Mutating a minibinder against the HicA toxin

The target is HicA, the toxin of a toxin-antitoxin system from Bacteroidota.

Target sequence: MSTRHLRNISISQFESFLELALCQFKKNEKGHCQYTRADLNRPIVFQNHIDPIPEFIVKNLLRLFPYSKDDYFDILEGTKIVNRKSLKVFELINKKVSD

Starting binder, 88 residues: MDKEEYAQLTPAEKAEYLRLYERIFGQLSDDRFNLLQNAKFNPEEIESPGLSEARRRRLRRARRAYERLERRFDRRLRRRLRRLRRQQ

This is the structural model for those sequences.
Amino acid sequence: MSTRHLRNISISQFESFLELALCQFKKNEKGHCQYTRADLNRPIVFQNHIDPIPEFIVKNLLRLFPYSKDDYFDILEGTKIVNRKSLKVFELINKKVSD
Amino acid sequence: MDKEEYAQLTPAEKAEYLRLYERIFGQLSDDRFNLLQNAKFNPEEIESPGLSEARRRRLRRARRAYERLERRFDRRLRRRLRRLRRQQ
């Protein structure tokens, strides 16, 4: 099994994760992108011009979520799906092989 | 610095940019960094009708603190870029 690292995460990849995690784009102000999700304590904010995103920034942003590093990559690859159960409840579901 | 300006930096200049960025902003605790960043980029929160005056003052101070760090970063970055360009 290859090791998946948080180094060299592009803005495009991170935004794909945010969309798959059902975050809502809020705004872009002075080169800073903002996303929200109703269960998170604060907005996700990062500079949209530094690409790839610095590793310490990626780690800080992911700490807002109840997801591991492996969950991050599984969501991107589609092997885990984020499902909204209610206004503030988001469930992480393993995708079946037959799906 | 905007997206096009950053993209035109050499690899050595990008490395200095990121080292300086981490030096100035990475010294903050995660909670402090997020407070300052939110105060800077969500100014509507300061105008929220449910906010106490004490909280408004706290947010304004946080915004100013972030702006001081931005100015410090910009000054030091310009000096580092000039130094690198003089070397080649």
């Amino acid at each position: 099994m290859s090791t998946r690292h948080l180094r060299n995460i592009s803005i495009s990849q991170f935004e794909s994760f945010l969309e798959l995690a059902l975050c809502q784009f809020k705004k872009n102000e002075k080169g800073h992108c903002q996303y929200t999700r109703a269960d998170l304590n604060r907005p996700i904010v990062f500079q949209n011009h530094i690409d790839p995103i610095p590793e310490f920034i990626v780690k800080n942003l992911l700490r807002l979520f109840p997801y591991s590093k492996d969950d991050y990559f599984d969501i991107l690859e589609g092997t885990k799906i984020v499902n909204r159960k209610s206004l503030k409840v988001f469930e992480l579901i393993n995708k079946k092989v037959s799906d | 610095m905007d997206k096009e300006e950053y993209a035109q930096l050499t690899p050595a200049e990008k490395a200095e940019y990121l080292r300086l960025y981490e030096r100035i902003f990475g010294q903050l605790s995660d909670d402090r960094f997020n407070l300052l960043q939110n105060a800077k980029f969500n100014p509507e929160e300061i105008e929220s009708p449910g906010l106490s005056e004490a909280r408004r003052r706290r947010l304004r101070r946080a915004r100013r603190a972030y702006e001081r760090l931005e100015r410090r970063f910009d000054r030091r970055l310009r000096r580092r870029l000039r130094r690198l360009r003089r070397q080649q």

All structures and binding effects described here are computed predictions, and none has been measured.

The first variant changes the starting binder by K3->Y, and the predicted effect is negative. The original lysine, in helix 1, rests against target H49. With tyrosine there is no reliable model of the complex, so its contacts are unknown. A rigid ring may fit this spot less easily than a flexible chain. The starting binder remains the reference, the best design so far and the basis for each new variant.

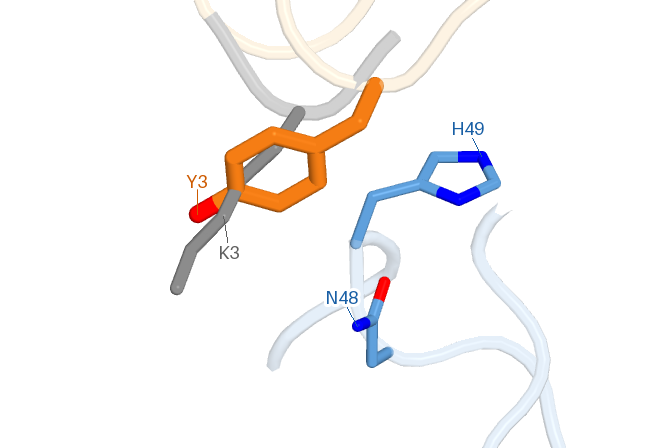
K3->Y beside target N48 and H49, with the variant laid onto the reference pose, the old side chain in gray, the new one in orange and target residues in blue. Dashes in these pictures mark polar contacts in a single prediction; some don't hold up in repeat predictions, and the text doesn't count them.

Y21->K and E22->I, made together in helix 2, are predicted to be harmful. In the reference, Y21 hydrogen-bonds to target Q47 and lies against Q47, F56 and I57, while E22 leans on F56. The variant cannot be placed with confidence. Losing an aromatic ring from a hydrophobic patch is a plausible cost, but either mutation could be responsible. Both are dropped.

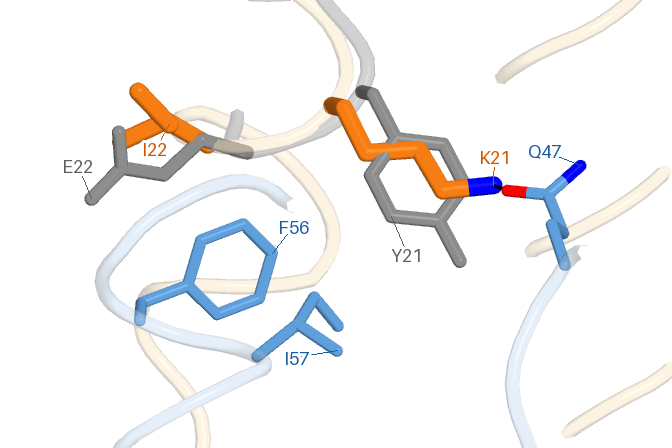
Y21->K and E22->I with target Q47, F56 and I57.

Y21->D alone is predicted to be very harmful, and again the binding pose is uncertain. Aspartate is too short to cover target F56 and I57 as tyrosine does, and burying its charge would be costly. Since both replacements tried here are charged and lack a ring, a reasonable inference is that this patch prefers a broad, mostly nonpolar partner. Y21 stays.

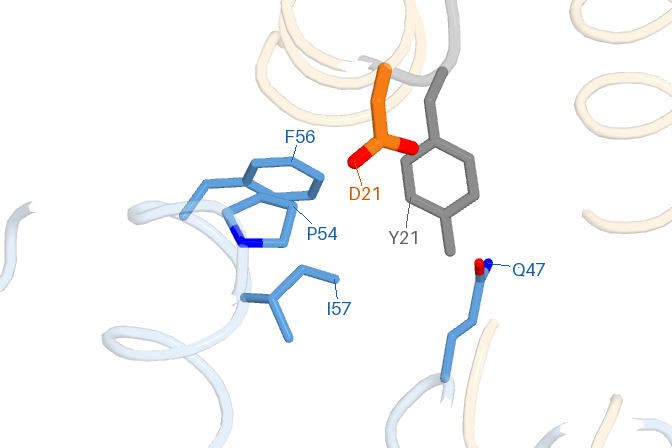
Y21->D with target Q47, P54, F56 and I57.

In helix 3, Q37->V has a positive predicted effect. The glutamine touches target V45, and valine keeps that contact while adding target R42. Nearby, binder N38 now meets R42, F41 meets V45 and N42 meets target P43. Binder Y21 gives up its hydrogen bond to target Q47, F33 leaves target I57, and K40 is no longer close to the like charge of target K30. A compact hydrophobic side chain probably suits V45 and lets this helix settle against the target. This variant becomes the reference.

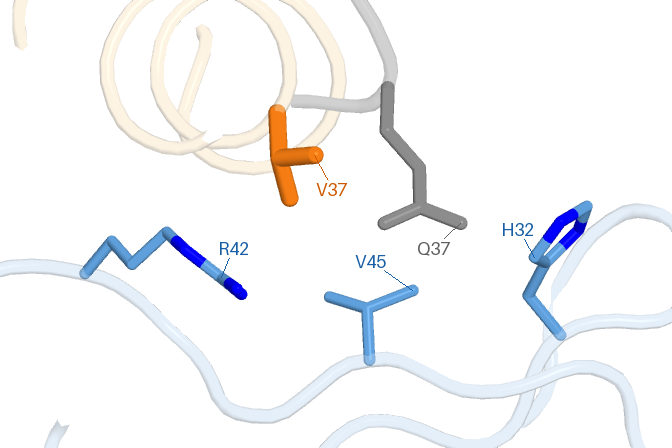
Q37->V with target H32, R42 and V45.

D74->H, in helix 5, is predicted to be strongly harmful. The aspartate has no lasting contact with the target, yet the histidine variant yields no dependable pose. Interface contacts do not explain this result. An effect on the binder's own fold or charge is possible, and D74 is retained.

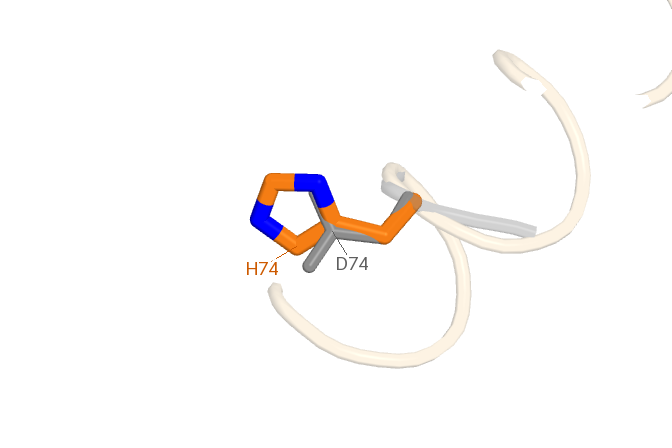
D74->H, with the variant laid onto the reference pose and no target residue close enough to be drawn.

The predicted effect of N42->Q is negative. This binder residue sits in the loop after helix 3 and touches target P43 as either asparagine or glutamine, so the contacts offer no clear cause. The extra methylene may simply fit the loop less well. The reference keeps N42.

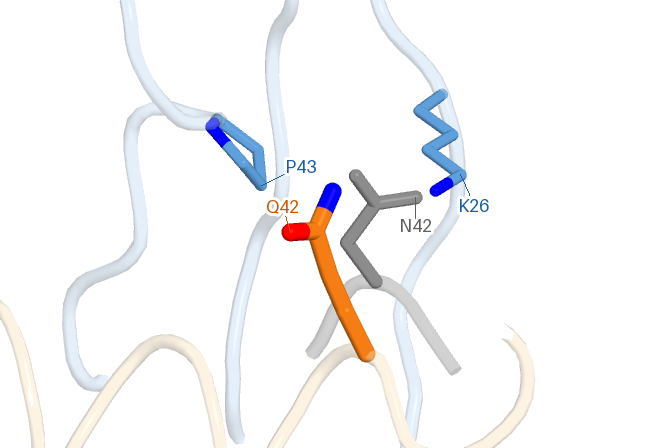
N42->Q with target K26 and P43.

F41->H, at the end of helix 3, has a large negative predicted effect. The phenylalanine lies against target H32, Q34 and V45, and its backbone hydrogen-bonds to target K26. Histidine stays against H32 and hydrogen-bonds to it, but no longer packs against Q34 or V45, and the backbone bonds instead to target K27 and Q34. Binder N34 and V37 both lose target R42. Binder D30 gains target N60 and F33 regains target I57, while K40 returns close to target K30. The new hydrogen bonds apparently cannot make up for the lost nonpolar packing, and the mutation is rejected.

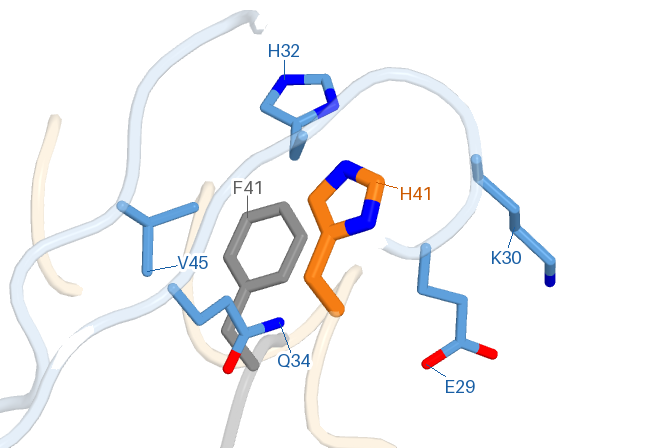
F41->H with target E29, K30, H32, Q34 and V45.

Shortening a helix 2 side chain with E22->D is predicted to be very harmful. Glutamate rests against target F56, whereas the aspartate variant has no trustworthy pose. The charge is unchanged, which points toward shape: aspartate offers less carbon chain to lay against a ring, and it is also less favorable in a helix. E22 stays.

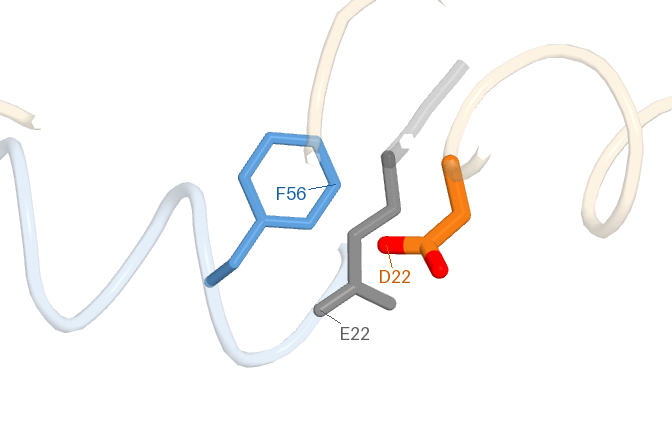
E22->D with target F56.

N34->D, in helix 3, is predicted to be helpful. The asparagine hydrogen-bonds to target R42 and lies against it. Aspartate keeps that packing and forms salt bridges with both R42 and target R63. Binder F33 also comes against R42, while Y21 loses touch with target Q47. Because asparagine and aspartate are nearly the same shape, the likely source of the gain is a negative charge placed between the arginines. The reference now carries V37 and D34.

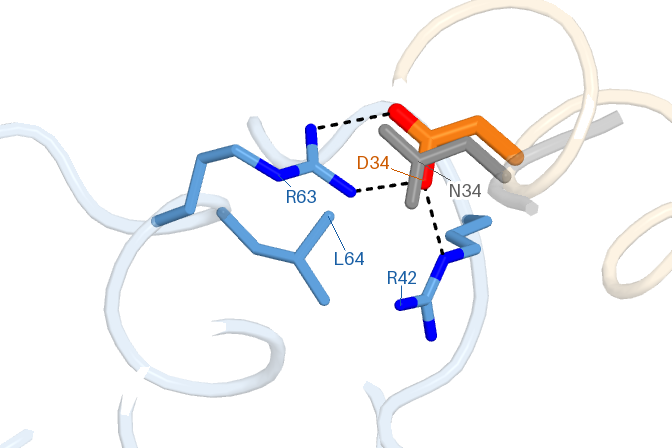
N34->D with target R42, R63 and L64.

Combining M1->A with F41->W gives a negative predicted effect. Binder M1 only grazes target H49, and alanine makes no lasting contact. Tryptophan keeps target H32 and V45 and reaches target E29 and K30, but it stops packing against target Q34, and its backbone hydrogen bond moves from target K26 to Q34. Elsewhere, binder L18 loses target P54 and F33 loses target R42. The larger ring may shift the binder, although its effect cannot be separated from that of M1->A. Neither mutation is kept.

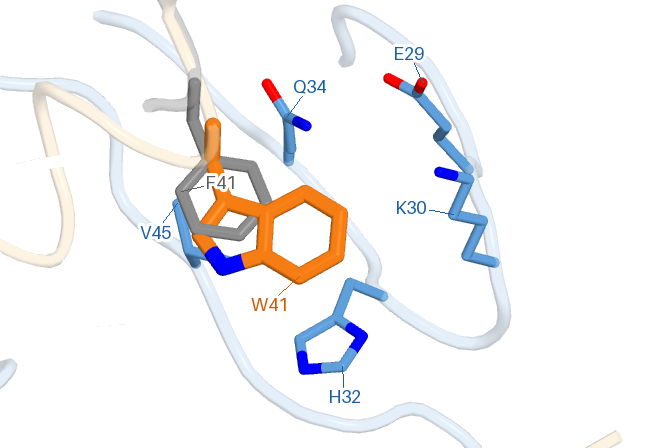
F41->W with target E29, K30, H32, Q34 and V45.

For L18->Q in helix 2, the predicted effect is strongly negative. Leucine lies against target I50 and P54, while glutamine touches only P54. These nonpolar side chains offer an amide no hydrogen-bonding partner, so the position probably needs a hydrophobic residue. The reference is unchanged.

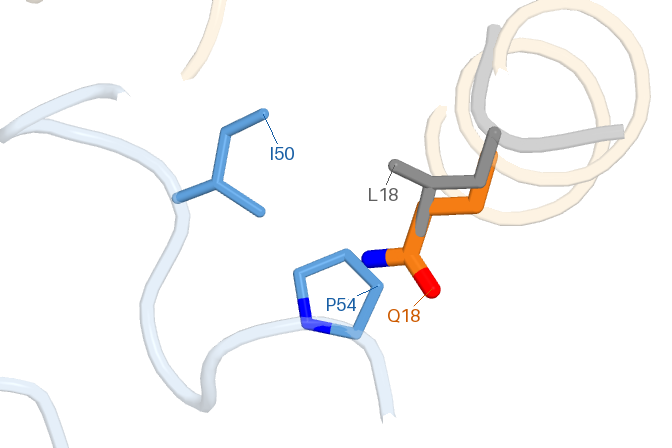
L18->Q with target I50 and P54.

Next door, Y17->E is predicted to be harmless, with about the same result as the reference. Here the tyrosine hydrogen-bonds to target Q47 and rests on target I50. Glutamate gives up both but hydrogen-bonds to target H49, while binder M1 settles against H49 and K3 against target N48. The gains may offset the losses, suggesting that this position does not strictly need a ring. With no clear advantage to the change, Y17 stays.

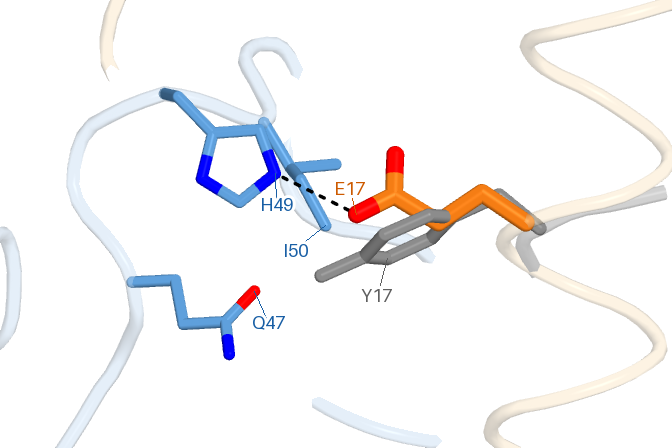
Y17->E with target Q47, H49 and I50.

The pair E22->Q and V37->I is also predicted to be harmless. Glutamine rests on target F56 just as glutamate does. Isoleucine touches target R42 and V45, where the valine in the current reference touches only R42, and binder Y17 gains a hydrogen bond to target H49. Unless the mutations cancel each other, this suggests that length matters more than charge at binder position 22, and that position 37 accepts a slightly larger branched side chain. The pair is not carried forward.

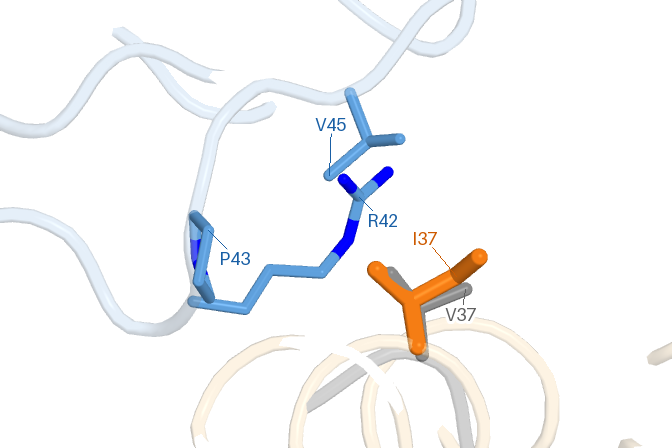
V37->I with target R42, P43 and V45.

F41->I is predicted to be highly harmful. In the reference, the phenylalanine spans target H32, Q34 and V45, but with isoleucine the complex cannot be modelled confidently. Hydrophobicity alone therefore seems insufficient. Taken with the histidine and tryptophan variants, this suggests a site suited to a flat, nonpolar ring of phenylalanine's size. F41 is retained.

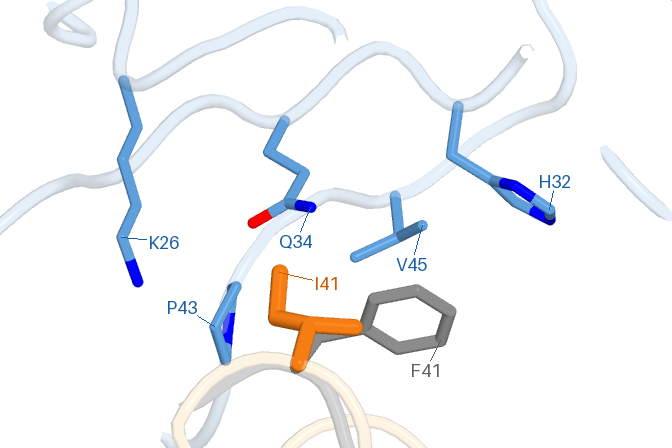
F41->I with target K26, H32, Q34, P43 and V45, the variant laid onto the reference pose.

Pairing F41->W with N42->E has a large negative predicted effect. These mutations replace the ring against target H32, Q34 and V45 and the loop residue against target P43, and no convincing pose results. The outcome agrees with the earlier variants that enlarge either side chain, though it does not show how much each contributes. Both are discarded.

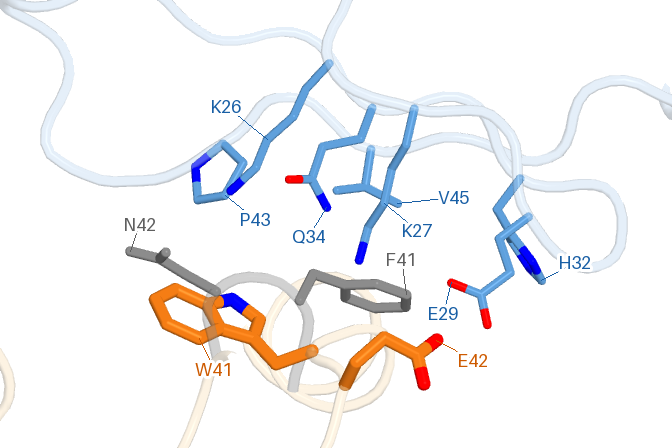
F41->W and N42->E with target K26, K27, E29, H32, Q34, P43 and V45.

L18->I together with L77->A is predicted to be helpful. At binder position 18, isoleucine keeps target P54 and trades target I50 for F56. Binder Y17 moves its hydrogen bond from target Q47 to H49 and also lies against H49, as does binder M1. Position 77, in helix 5, has no lasting target contact as leucine or alanine. Isoleucine preserves the hydrophobic character that glutamine lacks and may fit the patch better, but the gain belongs to the pair, since neither mutation is tested alone. This variant becomes the reference.

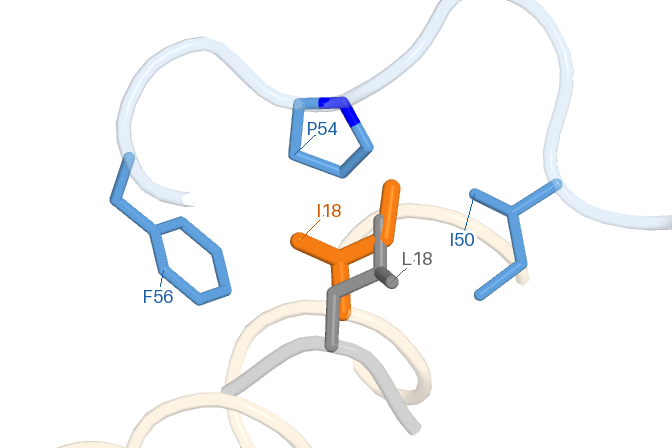
L18->I with target I50, P54 and F56.

That reference is the best design overall. It carries L18->I, N34->D, Q37->V and L77->A, is predicted to be far better than the starting binder, and has a confidently modelled interface.

Final binder: MDKEEYAQLTPAEKAEYIRLYERIFGQLSDDRFDLLVNAKFNPEEIESPGLSEARRRRLRRARRAYERLERRFDRRARRRLRRLRRQQ

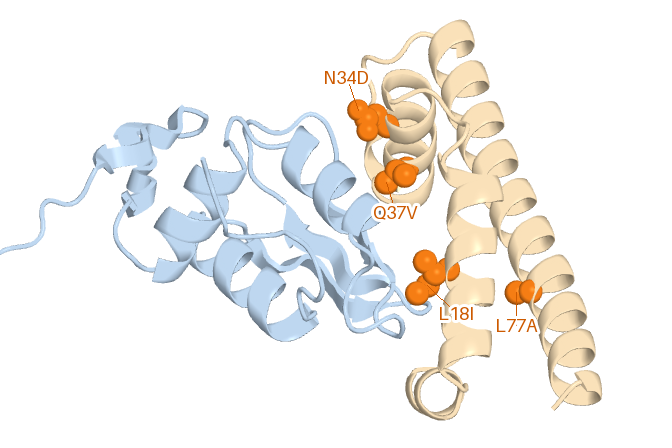
The whole final complex, with the target in pale blue, the binder in pale orange and the side chains that differ from the start as orange spheres.

The predictions favor a binder that covers HicA's nonpolar patches with closely fitting side chains and answers its arginines with a well-placed negative charge. On helix 3, that means phenylalanine at position 41 against target H32, Q34 and V45, a branched hydrophobic residue such as valine at 37 against target R42 and V45, and aspartate at 34 between target R42 and R63. Binder D30 also pairs with R63, though it is never varied. In the following loop, asparagine at 42 is preferred beside target P43.

On helix 2, the predictions favor isoleucine or leucine at 18 against target P54, tyrosine at 21 against target F56 and I57, and a side chain of glutamate or glutamine length at 22 against F56. Binder K3, Y6 and Y17 cover the target loop around H49 and I50, with position 17 also tolerating glutamate.

The changes to avoid, according to these predictions, are a polar residue at binder position 18, a charged one at 21, aspartate at 22, histidine, isoleucine or probably tryptophan at 41, a longer side chain at 42 and tyrosine at 3. Residues away from the interface also deserve care, since D74->H carries a large predicted cost even though D74 has no steady contact with the target.